The target is a phage protein: MKSIEEYYAIARVLFLEAHPEIKTGIAQLTDADAAKLGMTLSQLQDMQTDRAYAAFTREKKLDGMLFAIQLAEPDKAVAAEAIEAYLRQHATALGMTWEEFCIKNEL

The starting binder is a nanobody, numbered sequentially along its chain: QVKLQESGGGLVQPGESLTLSCAVSVRLSRFTYVGWYRQAPGKQREMVASIFPKGFAIYLDSVKGRFTVSRDNTKNTVKLQMNSLKPEDTAIYYCNARRSGGDTAYHYWGQGTQVTVSS

Structure prediction before any mutation:
Amino acid sequence: MKSIEEYYAIARVLFLEAHPEIKTGIAQLTDADAAKLGMTLSQLQDMQTDRAYAAFTREKKLDGMLFAIQLAEPDKAVAAEAIEAYLRQHATALGMTWEEFCIKNEL
Amino acid sequence: QVKLQESGGGLVQPGESLTLSCAVSVRLSRFTYVGWYRQAPGKQREMVASIFPKGFAIYLDSVKGRFTVSRDNTKNTVKLQMNSLKPEDTAIYYCNARRSGGDTAYHYWGQGTQVTVSS
């Protein structure tokens, strides 16, 4: 099982491969574009990738991390374990017990 | 004490549909996720579909778009709608529920129901 960060890093790559128009647009950014914003080209490209991913998942009404795990993990039993771990962290962040979270969100 | 009982398996032709159902003896909210695994002769058991809180579902890549997992929390049932069945879907299908809580993983299993897809 990978970390949430590792899953997202993989998912970003797979997302761009699935969206060649977005990938091309990001590849056309220049050092001049980045300099106007006070960042490196690499930083600008990362920011625009994150924005495109967030916009896509928001439009599809998907949790961005759940989608990343599903996209990045081919072994669906392992994906289920990672999803469980993520949702438990989410429940804790909301101040809920796991049982409260499951009941409120209607398994 | 937790009991899972599958039904709905059978013999069908390629392209046909089946609905599997699983009766669960306790409330589904006691589990982290519920769903379906399958095992074909000579192969390892594999997850087919699982459903999580808020209705989030994941699917084995080869069944995505053809199969739909769902649950009815009032009747404590889990269903698998299987459309466009193929010979490679032939397997024993097991209802599965993963218990929430603790450091150890608990999986509850039904006895299985045979699905055979053959021309």

Nothing here is measured: the structures are computed, and each change in binding reflects how a structure prediction model rates that variant's interface.

## Trial 1: A57L and S100T

The binder's A57, in CDR2, grazes target Q70, while S100, in CDR3, brushes target R88 and W98. What happens when both grow, with A57L and S100T?

The pair is predicted to improve binding and becomes the parent. L57 forms a backbone hydrogen bond with target Q70, and T100 hydrogen-bonds to target E84 while resting against R88. Threonine keeps the hydroxyl and adds a methyl, which may steady it, though either mutation could supply the gain.

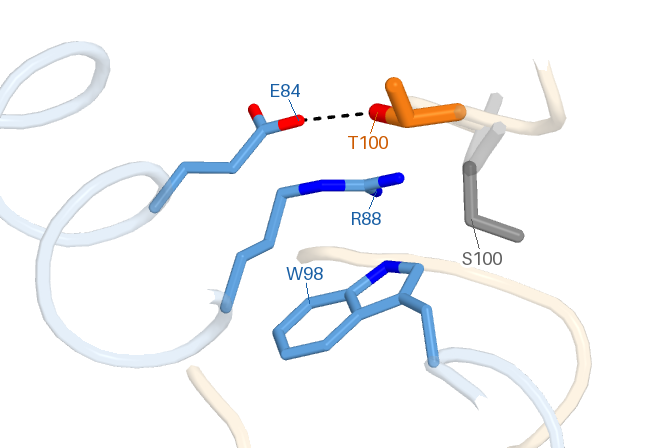
S100T beside target E84, R88 and W98, with the old side chain gray, the new one orange and target residues blue. Only one of the repeated predictions is pictured each time, with dashes for its possible hydrogen bonds; only those that persist from model to model count as bonds in the text.

## Trial 2: F56P and L57I

In CDR2, F56 lies against target L66, Q70 and I83, and L57's backbone bonds to Q70. How does the loop respond to F56P with L57I?

The calculation strongly disfavors them and cannot place the binder reliably. Proline removes a large hydrophobic surface and constrains the backbone, a plausible cause.

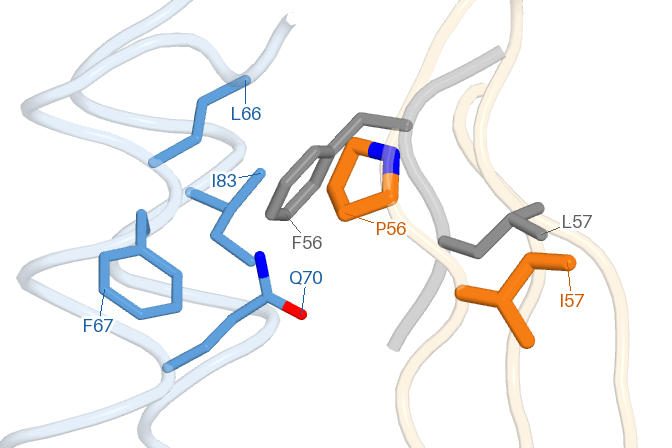
F56P and L57I with target L66, F67, Q70 and I83.

## Trial 3: F31W and F52V

CDR1's F31 only skims target C102 and L107, whereas CDR2's F52 sits on target A80 and I83. What comes of enlarging one ring and removing the other, through F31W and F52V?

Binding is predicted to be severely impaired, and the docking becomes uncertain. Valine may be too short to cover the helix, or tryptophan too bulky.

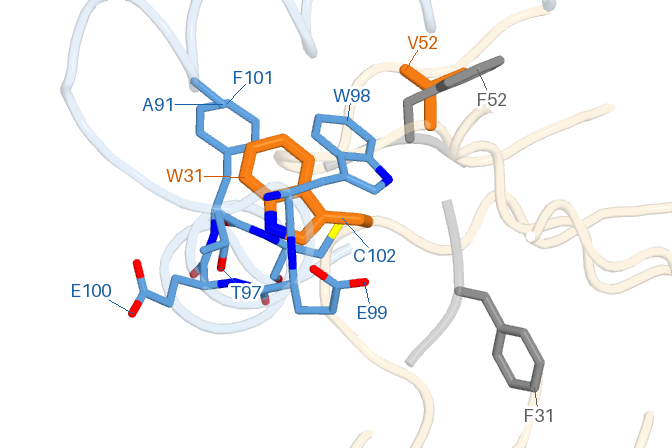
F31W and F52V, overlaid on the parent's pose, near target W98, E99, F101 and C102.

## Trial 4: F31N and I51V

Besides the lightly engaged F31, the binder has I51, in CDR2, against the target's terminal L107. Do F31N and I51V suit these sites?

They are predicted to be highly deleterious, leaving no dependable binding mode. Both shed hydrophobic bulk, which might support the binder's loops as well as meet the target.

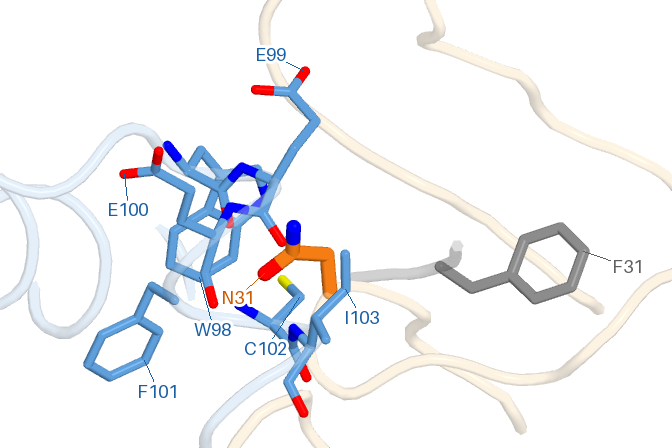
F31N, overlaid on the parent's pose, near target W98, E99, C102 and I103.

## Trial 5: S29D and T100S

CDR1's S29 touches target I103, and T100 engages target E84 and R88. What do S29D and the reversion T100S do?

The calculation disfavors them. D29 still meets target I103, and S100 still bonds to E84. Binder R71 gains a bond to target E106, but K54 loses its own, and I51 leaves target L107. A carboxylate may sit poorly beside a hydrophobic residue on this acidic stretch.

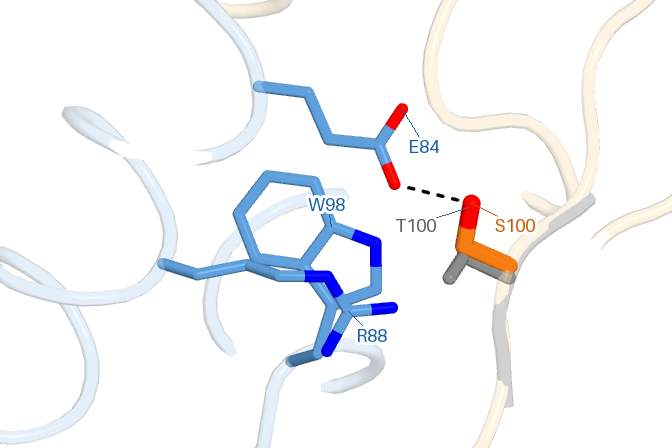
T100S with target E84, R88 and W98.

## Trial 6: S29Y and G55Y

S29 meets target I103, while CDR2's G55 lies just within reach of target E106 and L107. What follows from adding rings with S29Y and G55Y?

A large loss of binding is predicted, with no trustworthy arrangement of the complex. The rings may crowd the target's tail, or the loop may need glycine's flexibility.

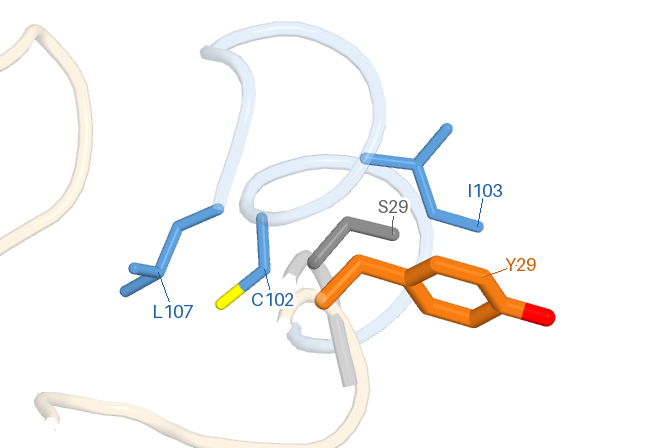
S29Y near target C102, I103 and L107.

## Trial 7: L28G and L57T

CDR1's L28 makes glancing contact with target L107, and L57 bonds to target Q70 through its backbone. How much do L28G and L57T matter?

The pair is heavily disfavored by the calculation, and the binder's position is unresolved. Such light contacts hardly explain this; altered loop shapes might.

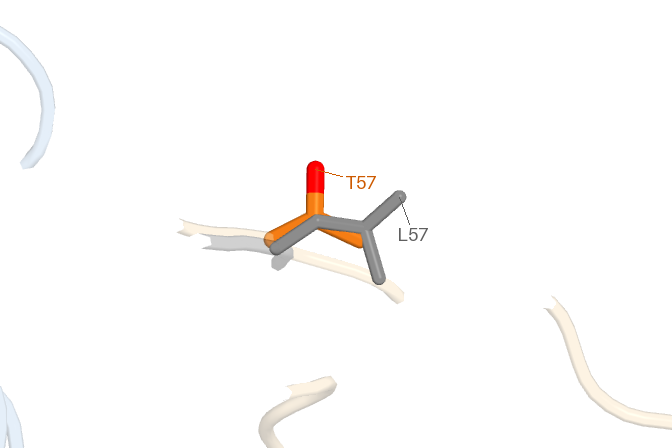
L57T, with no target residue close enough to draw.

## Trial 8: L28R and F56P

L28 sits at the edge of target L107, and F56 covers target L66, Q70 and I83. How does F56P fare alongside L28R?

This combination is predicted to impair binding sharply, without a credible docked structure. Recurring with a different partner, proline becomes the stronger suspect, though it is never tested alone.

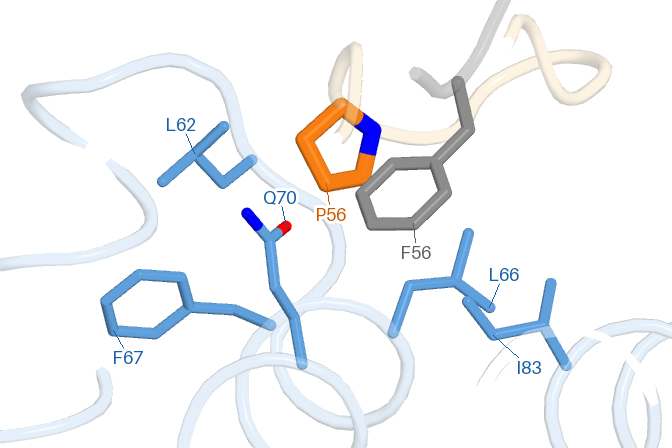
F56P with target L62, L66, F67, Q70 and I83.

## Trial 9: F31W and R98Y

CDR3's R98 forms a salt bridge with target E84, while F31 skims target C102 and L107. What is the effect of F31W with R98Y?

The predicted effect is very deleterious, and no clear placement emerges. Tyrosine cannot replace arginine's charge, but W31 also appeared in trial 3 and may share the blame.

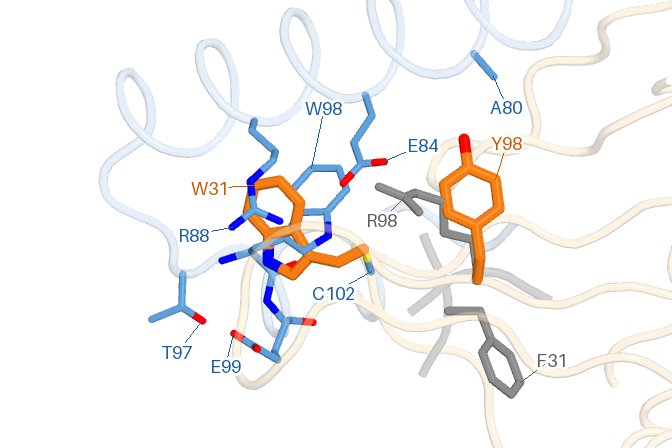
F31W and R98Y, overlaid on the parent's pose, near target E84, R88, W98 and C102.

## Trial 10: P53I and R98S

CDR2's P53 nestles among target L87, F101, N105 and L107, and R98 pairs with target E84. Where do P53I and R98S leave the interface?

Predicted binding is much impaired. I53 keeps most of those neighbors, but S98 has no stable partner. Hydrogen bonds from binder T32 to target W98 and binder K54 to target E106 also vanish. Losing the salt bridge or proline's rigidity could account for the drop.

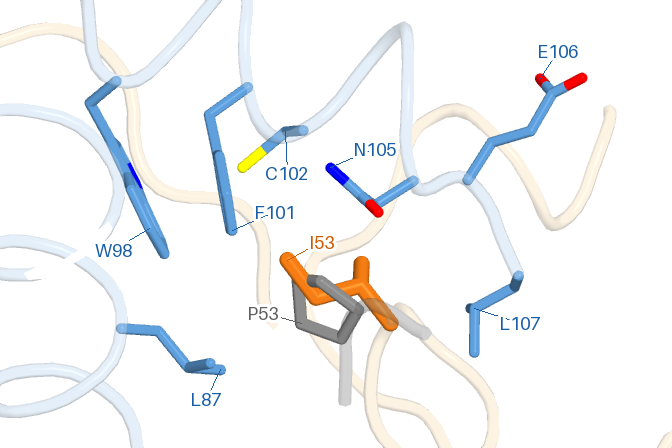
P53I among target L87, F101, C102, N105 and L107.

## Trial 11: K54R and T100S

CDR2's K54 bonds backbone to backbone with target N105 and E106, and T100 bonds to target E84. What changes with K54R and T100S?

The pair is predicted to be neutral, so the parent stays. Both positions keep those bonds, probably because arginine offers the same backbone and serine the same hydroxyl. This hints that S29D caused the loss in trial 5.

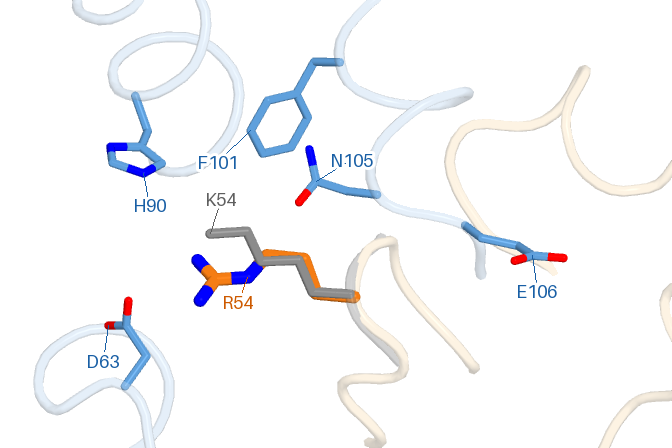
K54R near target D63, F101, N105 and E106.

## Trial 12: T32S and G101R

CDR1's T32 rests on target E84 and W98, hydrogen-bonding to the latter, and CDR3's G101 grazes target E99. How do T32S and G101R compare?

The calculation favors them, and both are carried forward. S32 bonds to both target E84 and W98, while R101 remains peripheral. Binder R98 adds a salt bridge to target E81, and G102 a backbone bond to target R88, although L57's bond to target Q70 goes. A smaller hydroxyl side chain may fit better, or extra positive charge may suit the acidic surface.

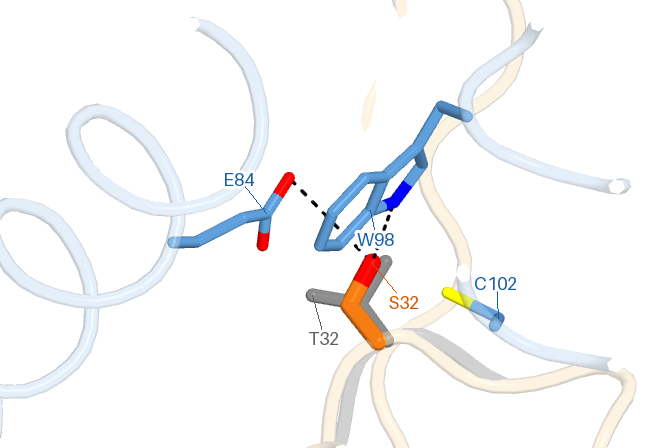
T32S with target E84, W98 and C102.

## Trial 13: L28I and Y33F

L28 brushes target L107, and CDR1's Y33 lies on target A80. What do the chemically conservative L28I and Y33F bring?

They are predicted to be strongly deleterious. I28 engages target L107 more fully and F33 stays on A80, yet binder P53 loses target N105 and K54 its bond to E106. Branching at 28 may disturb the target's tail, or the tyrosine hydroxyl may matter in ways the contacts do not show.

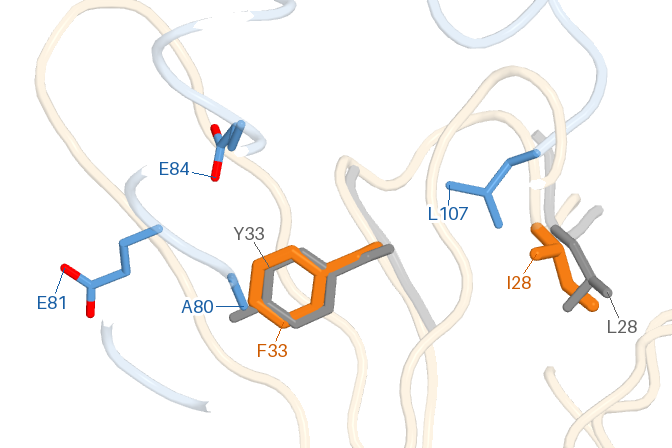
Y33F and L28I with target A80, E81, E84 and L107.

## Trial 14: S29G and Y59F

S29 touches target I103, and CDR2's Y59 only just reaches target K76. What happens when S29G and Y59F remove both hydroxyls?

Predicted binding is essentially unchanged, and the parent is retained. G29 loosens its contact and F59 stays marginal, suggesting that neither hydroxyl is essential.

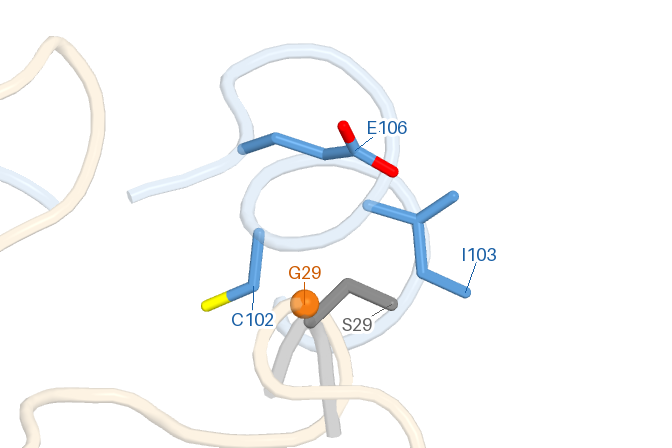
S29G near target C102, I103 and E106.

## Trial 15: I58V and Y59H

CDR2's I58 spans target Q70, K76, A80 and I83, beside the marginal Y59. How are I58V and Y59H received?

The calculation is indifferent, and neither is kept. V58 loses target A80 and I83, while H59 gains a backbone bond to Q70. The effects may offset each other.

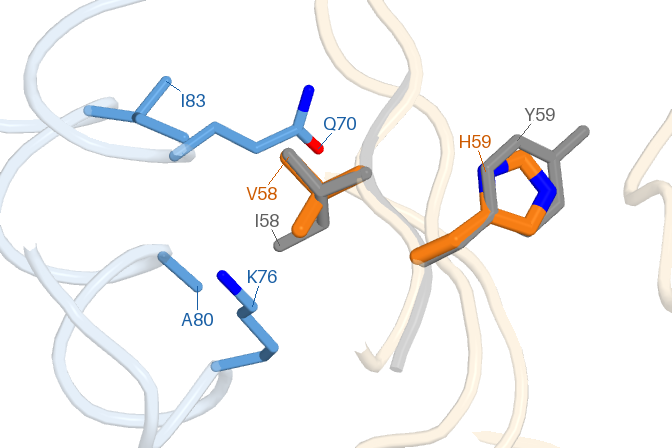
I58V and Y59H with target Q70, K76, A80 and I83.

## Trial 16: F56I and I58L

F56 now contacts target L66 and I83, and I58 spans target Q70, K76, A80 and I83. What comes of reshaping both with F56I and I58L?

The pair is predicted to be beneficial and becomes the parent. I56 keeps target L66 and trades I83 for L87, while L58 adds target A79. Together these aliphatic side chains probably fit the helical surface more closely.

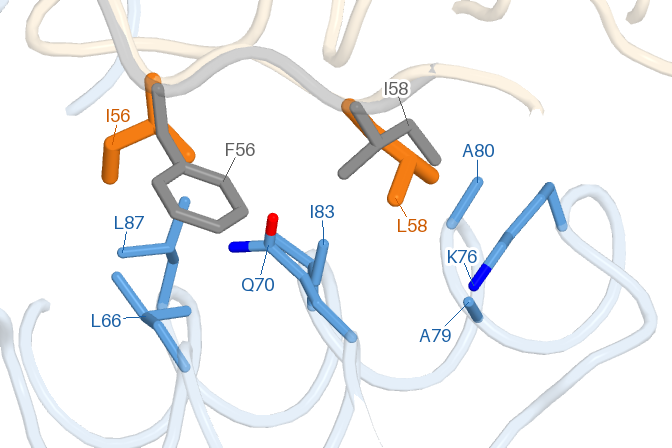
F56I and I58L against target L66, Q70, A79, A80, I83 and L87.

## Trial 17: F52T and G102S

F52 covers target A80 and I83, and CDR3's G102 makes a backbone bond to target R88. What results from F52T with G102S?

The calculation disfavors them by a wide margin and finds no convincing complex. As in trial 3, a short side chain replaces F52, pointing to a need for its bulk, though losing glycine could also contribute.

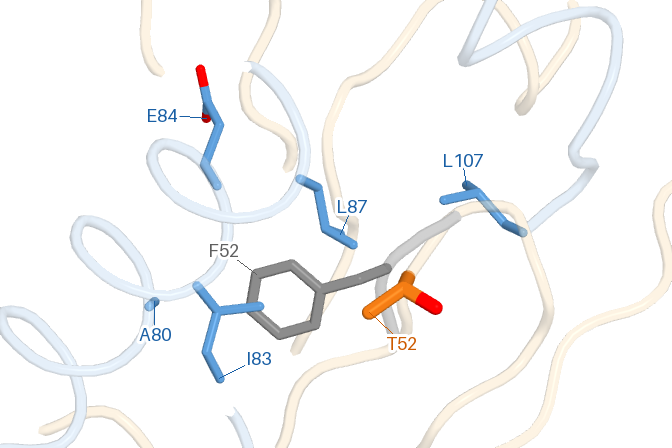
F52T, overlaid on the parent's pose, near target A80, I83, E84 and L87.

## What the target wants

The best design, from trial 16, carries T32S, F56I, A57L, I58L, S100T and G101R. It has a confidently modelled interface and is predicted to bind far better than the start: QVKLQESGGGLVQPGESLTLSCAVSVRLSRFSYVGWYRQAPGKQREMVASIFPKGILLYLDSVKGRFTVSRDNTKNTVKLQMNSLKPEDTAIYYCNARRTRGDTAYHYWGQGTQVTVSS

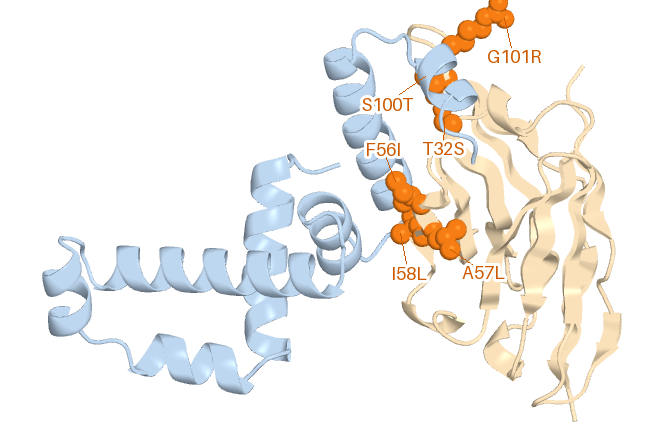
The final complex, with the target pale blue, the binder pale orange and the mutated side chains as orange spheres.

The predictions favor hydrophobic cover from CDR2, with F52, I56 and L58 over target L66, A79, A80, I83 and L87. Around target E84, they favor small hydroxyl side chains at binder positions 32 and 100 and arginine at 98. Binder P53, the backbone of K54 and framework R71 hold the target's tail, while framework D61 pairs with target K76.

Binder positions 54 and 59 appear tolerant, and 29 seems best kept small and uncharged. The predictions argue against proline at 56, shrinking F52, or replacing R98, L28 or F31, even though the last two make little contact. Because every mutation came with a partner, these preferences remain inferences.